User: Which surface of this Actinomadura antibiotic biosynthesis monooxygenase does my 70-residue minibinder cover?

Target: MFVVIVNMRVEPGKLDDFRGALTENAEATRREPGCLRFDVLQTTDDPCAFVLHEIYRDEHAFFHEHRSASHYPSWKAASAACVVPGTHQNTYCVPAELLAPGKQDHQGR

Starting binder: MDEELVKELNKKLDEFEKAIEEPNSVIRKRKIYKLFDEIDRLEFAVENRAIAVKYAEKLVALMQKEIDRQ

Predicted starting complex, target first:
Amino acid sequence: MFVVIVNMRVEPGKLDDFRGALTENAEATRREPGCLRFDVLQTTDDPCAFVLHEIYRDEHAFFHEHRSASHYPSWKAASAACVVPGTHQNTYCVPAELLAPGKQDHQGR
Amino acid sequence: MDEELVKELNKKLDEFEKAIEEPNSVIRKRKIYKLFDEIDRLEFAVENRAIAVKYAEKLVALMQKEIDRQ
Repeated sequence: MFVVIVNMRVEPGKLDDFRGALTENAEATRREPGCLRFDVLQTTDDPCAFVLHEIYRDEHAFFHEHRSASHYPSWKAASAACVVPGTHQNTYCVPAELLAPGKQDHQGR
Repeated sequence: MDEELVKELNKKLDEFEKAIEEPNSVIRKRKIYKLFDEIDRLEFAVENRAIAVKYAEKLVALMQKEIDRQ
């Protein structure tokens, strides 16, 4: 599993356009064979700040398959147009707690 | 300052284009993953939106070029 945490802040006047582009990207990305999870989160203290929690099968599924997907150029252009300069950051993670294949996480709901 | 970011963006895009020609697929992928991230980070720091979109489009075009030339 390869985890991508995306942080970004959006220009307030572009929020509606951004939400539209983000919804389309999330839906298309969830259809990628290498995408295991794609969560779109909005912060509670700033409605223009977003967190994307993305899980891919491996590094190749993100760095190659996702970034070369037919829907990615539109998302890249929309985010470039809407994001407040200096606020976009990707953080790459792997699971720090090893889970057995096919078992559910029993941490509370 | 966008001028300094644009100089660095152009340098990194040139490095990306040269990295496509690396014959070893493991080395090529490592270079491209790193260069994509560096260009992406620089582009998101650009204050002028039209310049940012221009470089975002250049980056995805190079990624498509790499896919087509494998």

Expert: It covers the target's helical surface from F63 to A81, the following loop and strand residue Y92, using its second and third helices. Every structure and binding effect here is computed rather than measured.

User: Would the binder variant with R41S and E47K bind more weakly or more strongly?

Expert: Much more weakly, by prediction. R41 has no steady contact, and serine only grazes the target's H88. Loop residue 47 loses its faint touch on the target's P85. The binder sits differently, which these small changes don't explain.

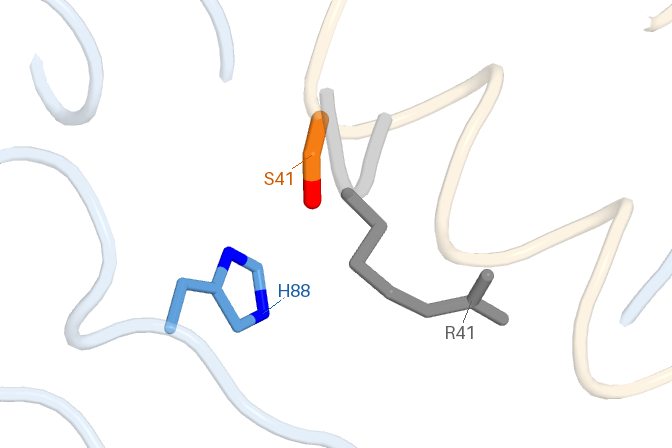
R41S beside the target's H88, with the old side chain gray, the new one orange and the target blue. Throughout, dashed lines are the polar contacts of just the one model drawn; the description keeps to bonds found in a majority of the models.

User: Is Y33N with E66Y likely to gain or lose affinity?

Expert: It is predicted to gain, and becomes the parent sequence. In helix 2, the smaller asparagine still rests on the target's F63. In helix 3, tyrosine skims the target's H64, as glutamate does. The contacts don't reveal which mutation helps.

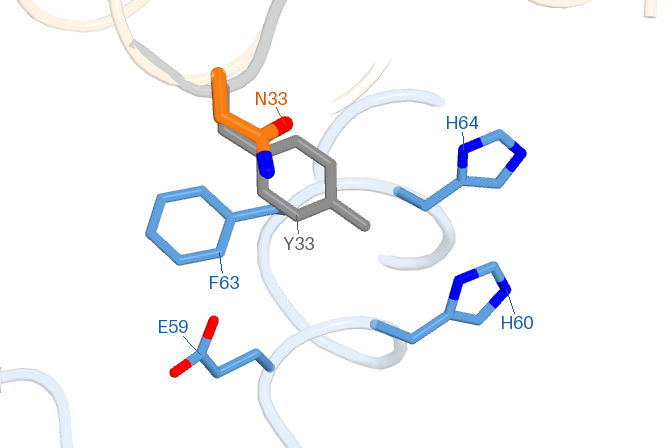
Y33N near target residues H60, F63 and H64.

User: What would you expect from F44S with V60T?

Expert: Expect stronger binding, so both carry forward. Serine gives up phenylalanine's packing on the target's S79, V83 and H88 but keeps the backbone hydrogen bond to G86. Threonine, shaped like valine but more polar, still meets the target's Y72, P73 and K76. With the binder's R49 also losing a hydrogen bond, the gain has no obvious source.

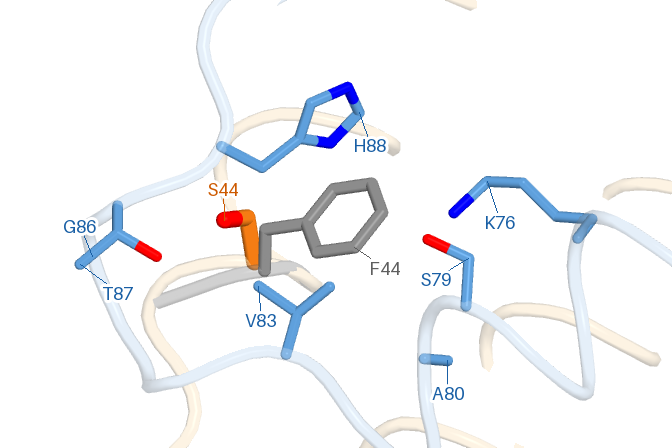
F44S beside target residues S79, V83, G86 and H88.

User: Would N33T with M63W be weaker or stronger than the parent sequence?

Expert: Far weaker, the prediction says. Residue 33 moves from the target's F63 to Y92, and residue 63 from the target's R67 to F63 and H64. The binder's I67 leaves S68. Tryptophan's bulk may displace the helix, though threonine could also be responsible.

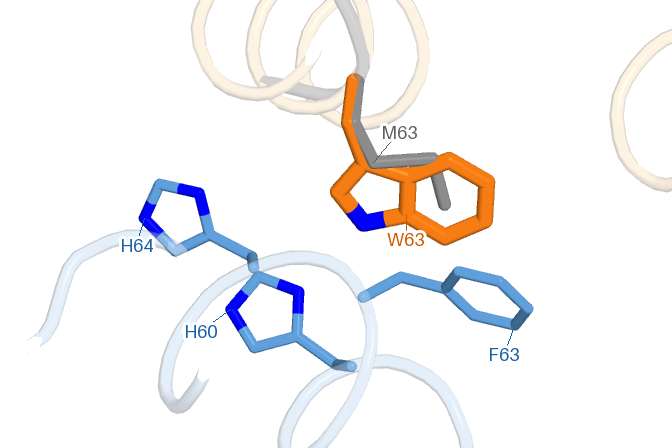
M63W near the target's F63 and H64, with the old binder laid onto the new pose.

User: Does E47K with R49H gain or lose affinity?

Expert: Likely neither, so the parent sequence stays. Lysine lies against the target's P85, as glutamate does. Histidine keeps arginine's hydrogen bond to the target's A80 backbone and adds others to E11 and A81, without predicted benefit.

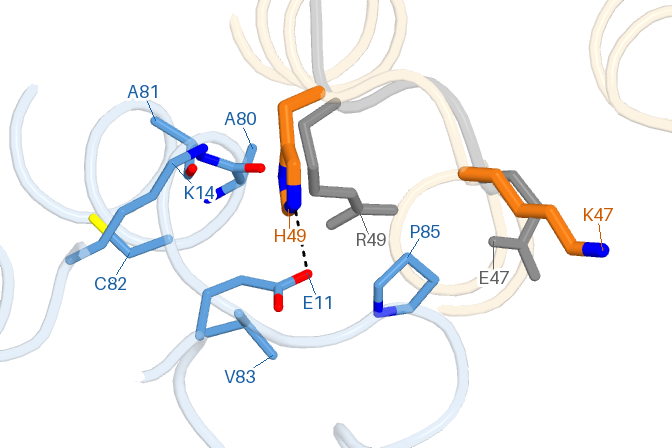
R49H and E47K near target residues E11, A80, A81 and P85.

User: What should I expect from D14G with E47K?

Expert: Expect roughly unchanged binding. Binder position 14, in helix 1, makes no lasting target contact with either residue, and lysine only loosens the contact with the target's P85.

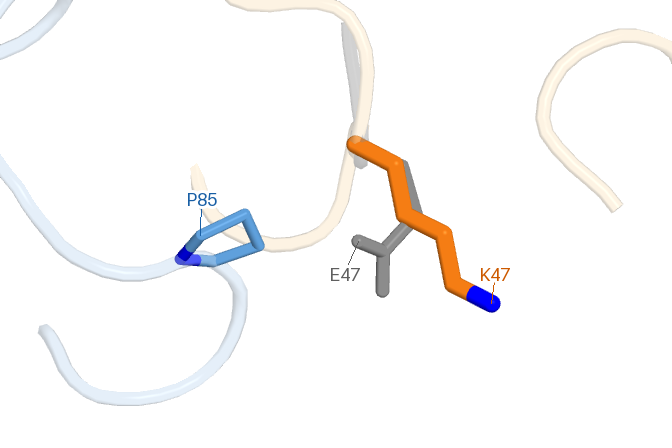
E47K beside the target's P85.

User: Would A45N with R49Q weaken or strengthen binding?

Expert: The prediction is much weaker binding, with no reliable placement of the binder. In the parent sequence, A45 brushes the target's P85 and G86, and R49 bonds to the A80 backbone. Asparagine might crowd that loop, or glutamine might miss the bond.

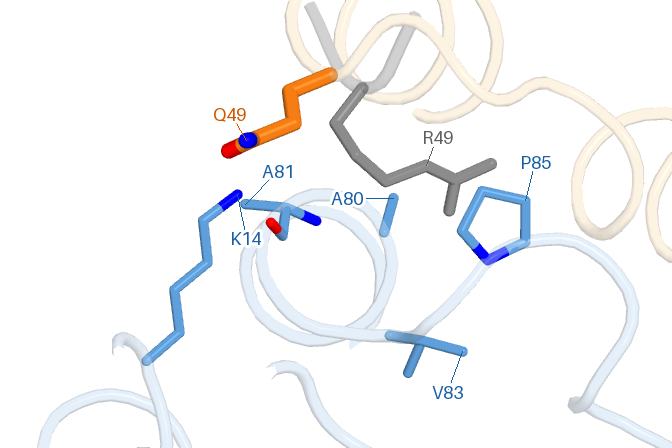
R49Q near the target's A80 and A81, with the variant laid onto the earlier pose.

User: Is N33L alone likely to gain affinity or lose it?

Expert: It is predicted to lose a great deal. Leucine touches the target's Y92 as well as F63, and the binder shifts. Although similar in size to asparagine, this nonpolar side chain may favor a different seating.

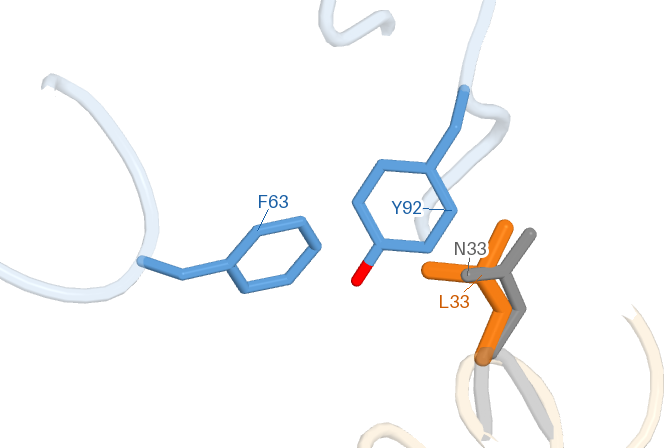
N33L near the target's F63 and Y92, with the old binder laid onto the new pose.

User: What happens with the reversion N33Y?

Expert: Expect much weaker binding. Tyrosine reaches beyond the target's F63 to F2 and Y92 and hydrogen-bonds to E59, but in an altered pose. This isolates asparagine's advantage over tyrosine in the current parent sequence, and shows that extra contacts need not help.

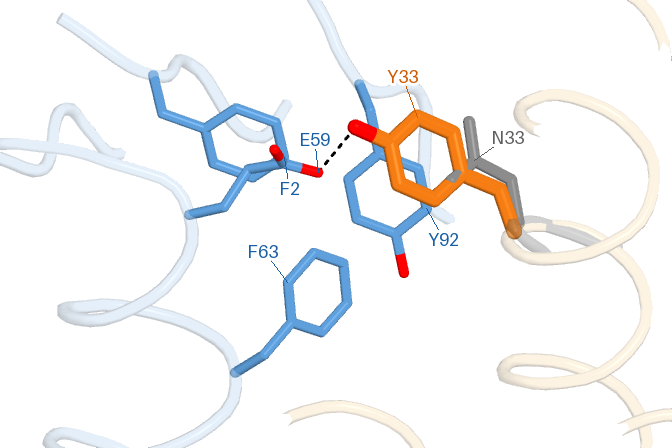
N33Y among the target's F2, E59, F63 and Y92, with the old binder laid onto the new pose.

User: Would N33H with T60V be weaker or stronger?

Expert: Far weaker, as modelled. Histidine adds the target's Y92 to the F63 contact. Residue 60 leaves the target's Y72, P73 and K76 and only skirts H64, R67 and S68. Valine occupies the original site in the starting design, so a simple misfit seems unlikely.

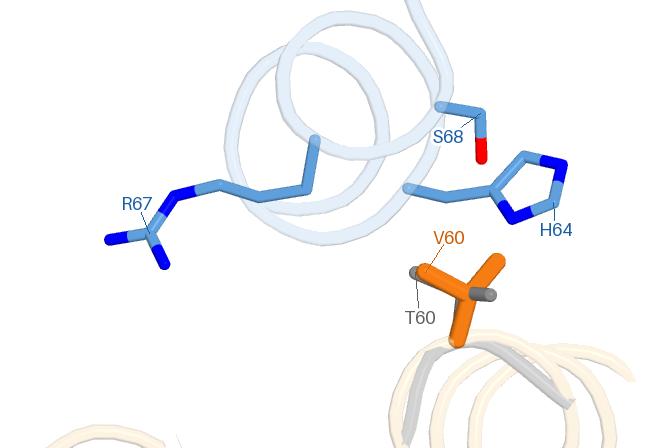
T60V near the target's H64, R67 and S68, with the old binder laid onto the new pose.

User: Does I67A gain or lose affinity?

Expert: It gains in the prediction and becomes the parent sequence. Isoleucine presses against the target's H64 and S68, whereas alanine hardly reaches them. The binder's M63 now packs against S68, and its Y66 against H64. Removing bulk may let helix 3 settle closer.

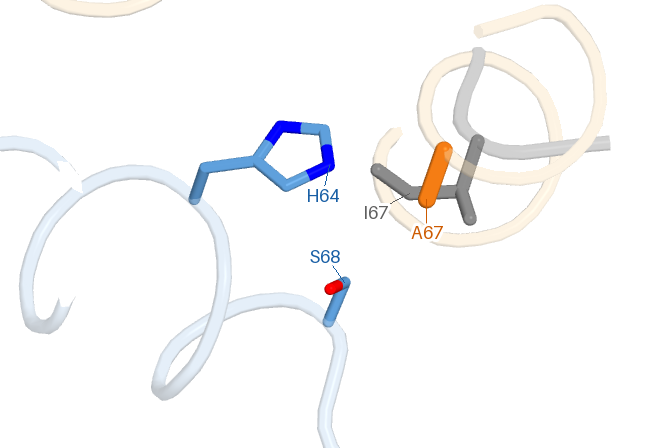
I67A beside the target's H64 and S68.

User: What would you expect from E43Q with A67M?

Expert: Expect weaker binding. Neutral glutamine loses the salt bridge to the target's K76. Methionine restores bulk against the target's H64 and S68, while the binder's M63 loses S68. Either could account for the decline.

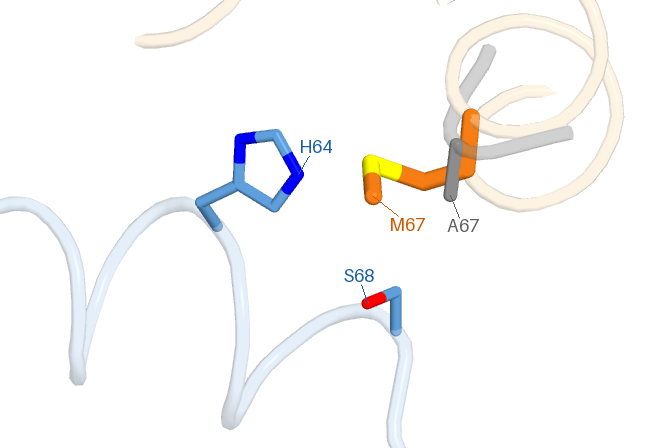
A67M beside the target's H64 and S68.

User: Would S44F with R49H bind more weakly or more strongly?

Expert: Probably neither; the predictions are roughly equal. Phenylalanine regains the target's S79, V83 and H88, and histidine again adds bonds to E11 and A81, while the binder's K29 loses its hydrogen bond to the target's H60. The G86 backbone bond persists and may matter more than residue 44's side chain.

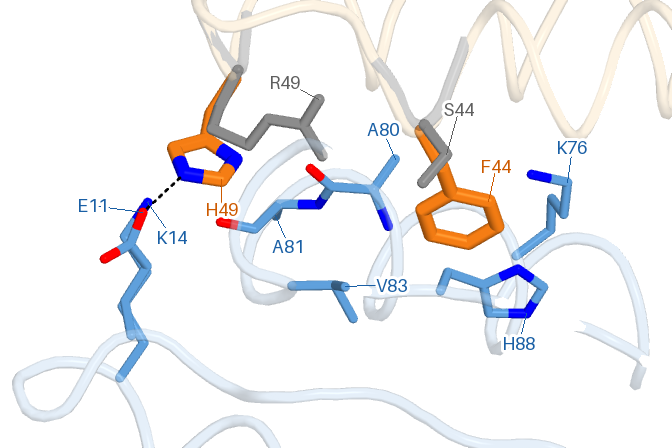
R49H and S44F near target residues E11, A81, V83 and H88.

User: Is D37S with A52L likely to gain or lose affinity?

Expert: A large loss is predicted. Serine forfeits aspartate's salt bridge to the target's R67 and hydrogen bond to Y92. Residue 52 goes from grazing the target's A80 to pressing on P85. The binder's F36 also leaves Y72, and its D40 loses the K76 salt bridge. Lost charge pairing is a plausible cause, but so is leucine's bulk.

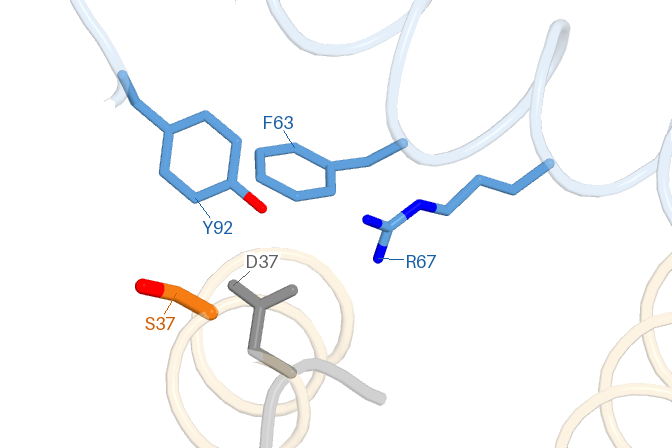
D37S near target residues F63, R67 and Y92.

User: What should I expect from N33S with D37G?

Expert: Expect far weaker binding, with no dependable pose. Glycine cannot replace aspartate's bonds to the target's R67 and Y92, and tends to destabilize helices. Serine also offers the target's F63 less surface than asparagine, so the cause is unresolved.

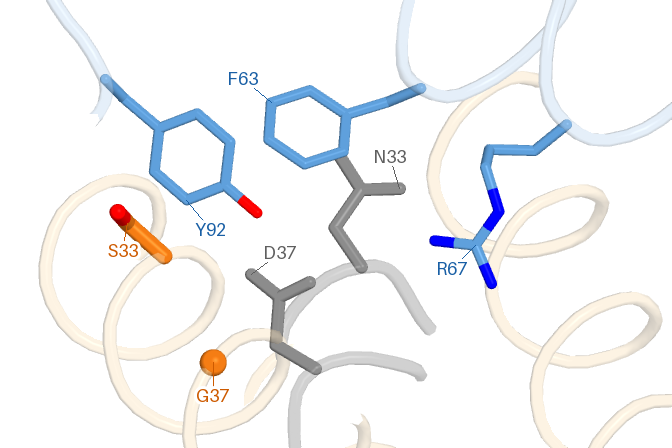
D37G and N33S near target residues F63, R67 and Y92.

User: Would S44V with A56Q be weaker or stronger?

Expert: Much weaker by prediction, again without a trustworthy pose. In the parent sequence, S44 bonds to the target's G86 backbone and A56 lies against K76. Branched valine could disturb the backbone geometry, or glutamine could crowd K76.

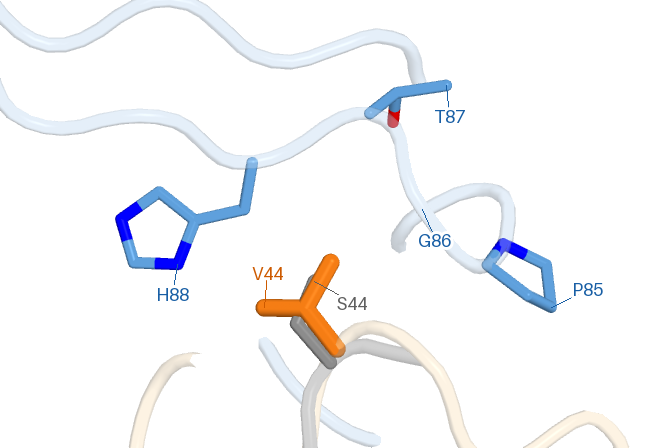
S44V near the target's G86 and H88, with the variant laid onto the earlier pose.

User: Does K29T with N33H gain or lose affinity?

Expert: Predicted affinity holds about level. Threonine drops lysine's hydrogen bond to the target's H60, suggesting that bond is dispensable. Histidine, like asparagine, rests on the target's F63, this time without reaching Y92.

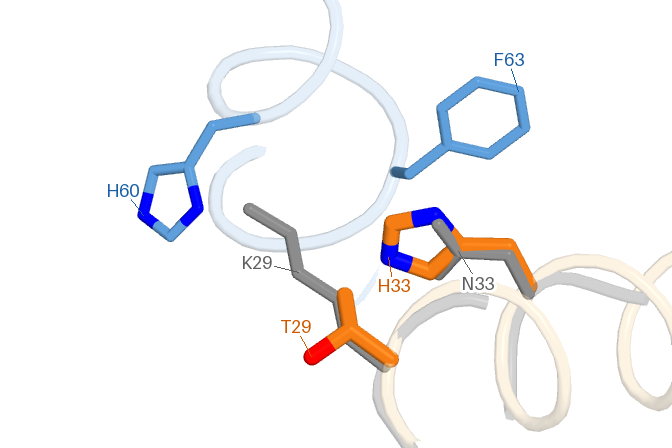
N33H and K29T near the target's H60 and F63.

User: What would you expect from E47K alone?

Expert: Expect little change in binding. Both side chains just brush the target's uncharged P85. This casts suspicion on R41S in its earlier pairing with E47K, although the parent sequence differs.

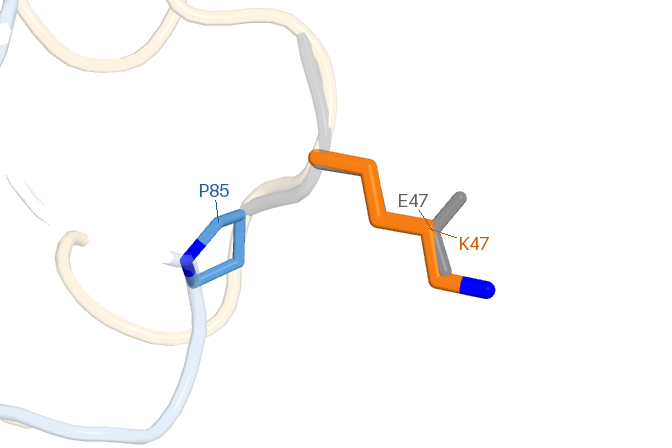
E47K next to the target's P85.

User: Which design comes out best overall?

Expert: The one carrying Y33N, F44S, V60T, E66Y and I67A. It is predicted to bind far better than the start, with a confidently modelled interface.

Final binder: MDEELVKELNKKLDEFEKAIEEPNSVIRKRKINKLFDEIDRLESAVENRAIAVKYAEKLTALMQKYADRQ

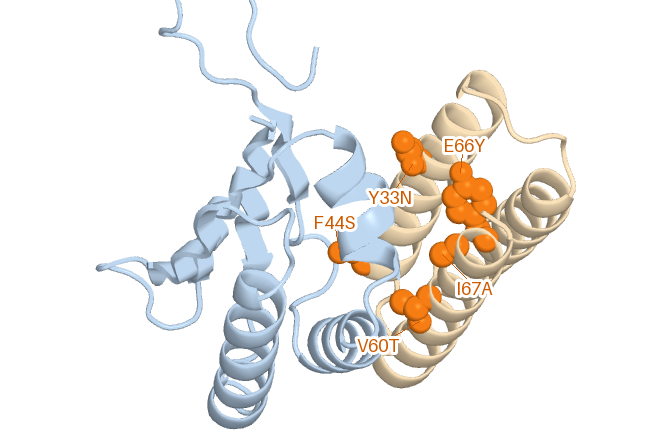
The final complex, with the target pale blue, the binder pale orange and side chains differing from the start as orange spheres.

User: What does this target want from a binder?

Expert: The predictions favor keeping acidic side chains on helix 2: D37 for the target's R67 and Y92, and D40 and E43 for K76. Aromatic F36 covers the target's R67 and Y72. Position 33 does well with polar asparagine against the target's F63, and can tolerate histidine. Position 44 bonds to G86 through its backbone, with serine or phenylalanine.

On helix 3, they favor arginine or histidine at 49 for the target's A80 backbone, and compact V53, A56 and T60 along the target helix from Y72 to A81. Alanine at 67 appears to leave room for the binder's M63 and Y66 to meet the target's S68 and H64.

They argue against leucine or tyrosine at 33 and bulk at 67. On evidence from paired mutations only, they also discourage removing the acids at 37 and 43, replacing R41, or enlarging residues 45, 52, 56 and 63.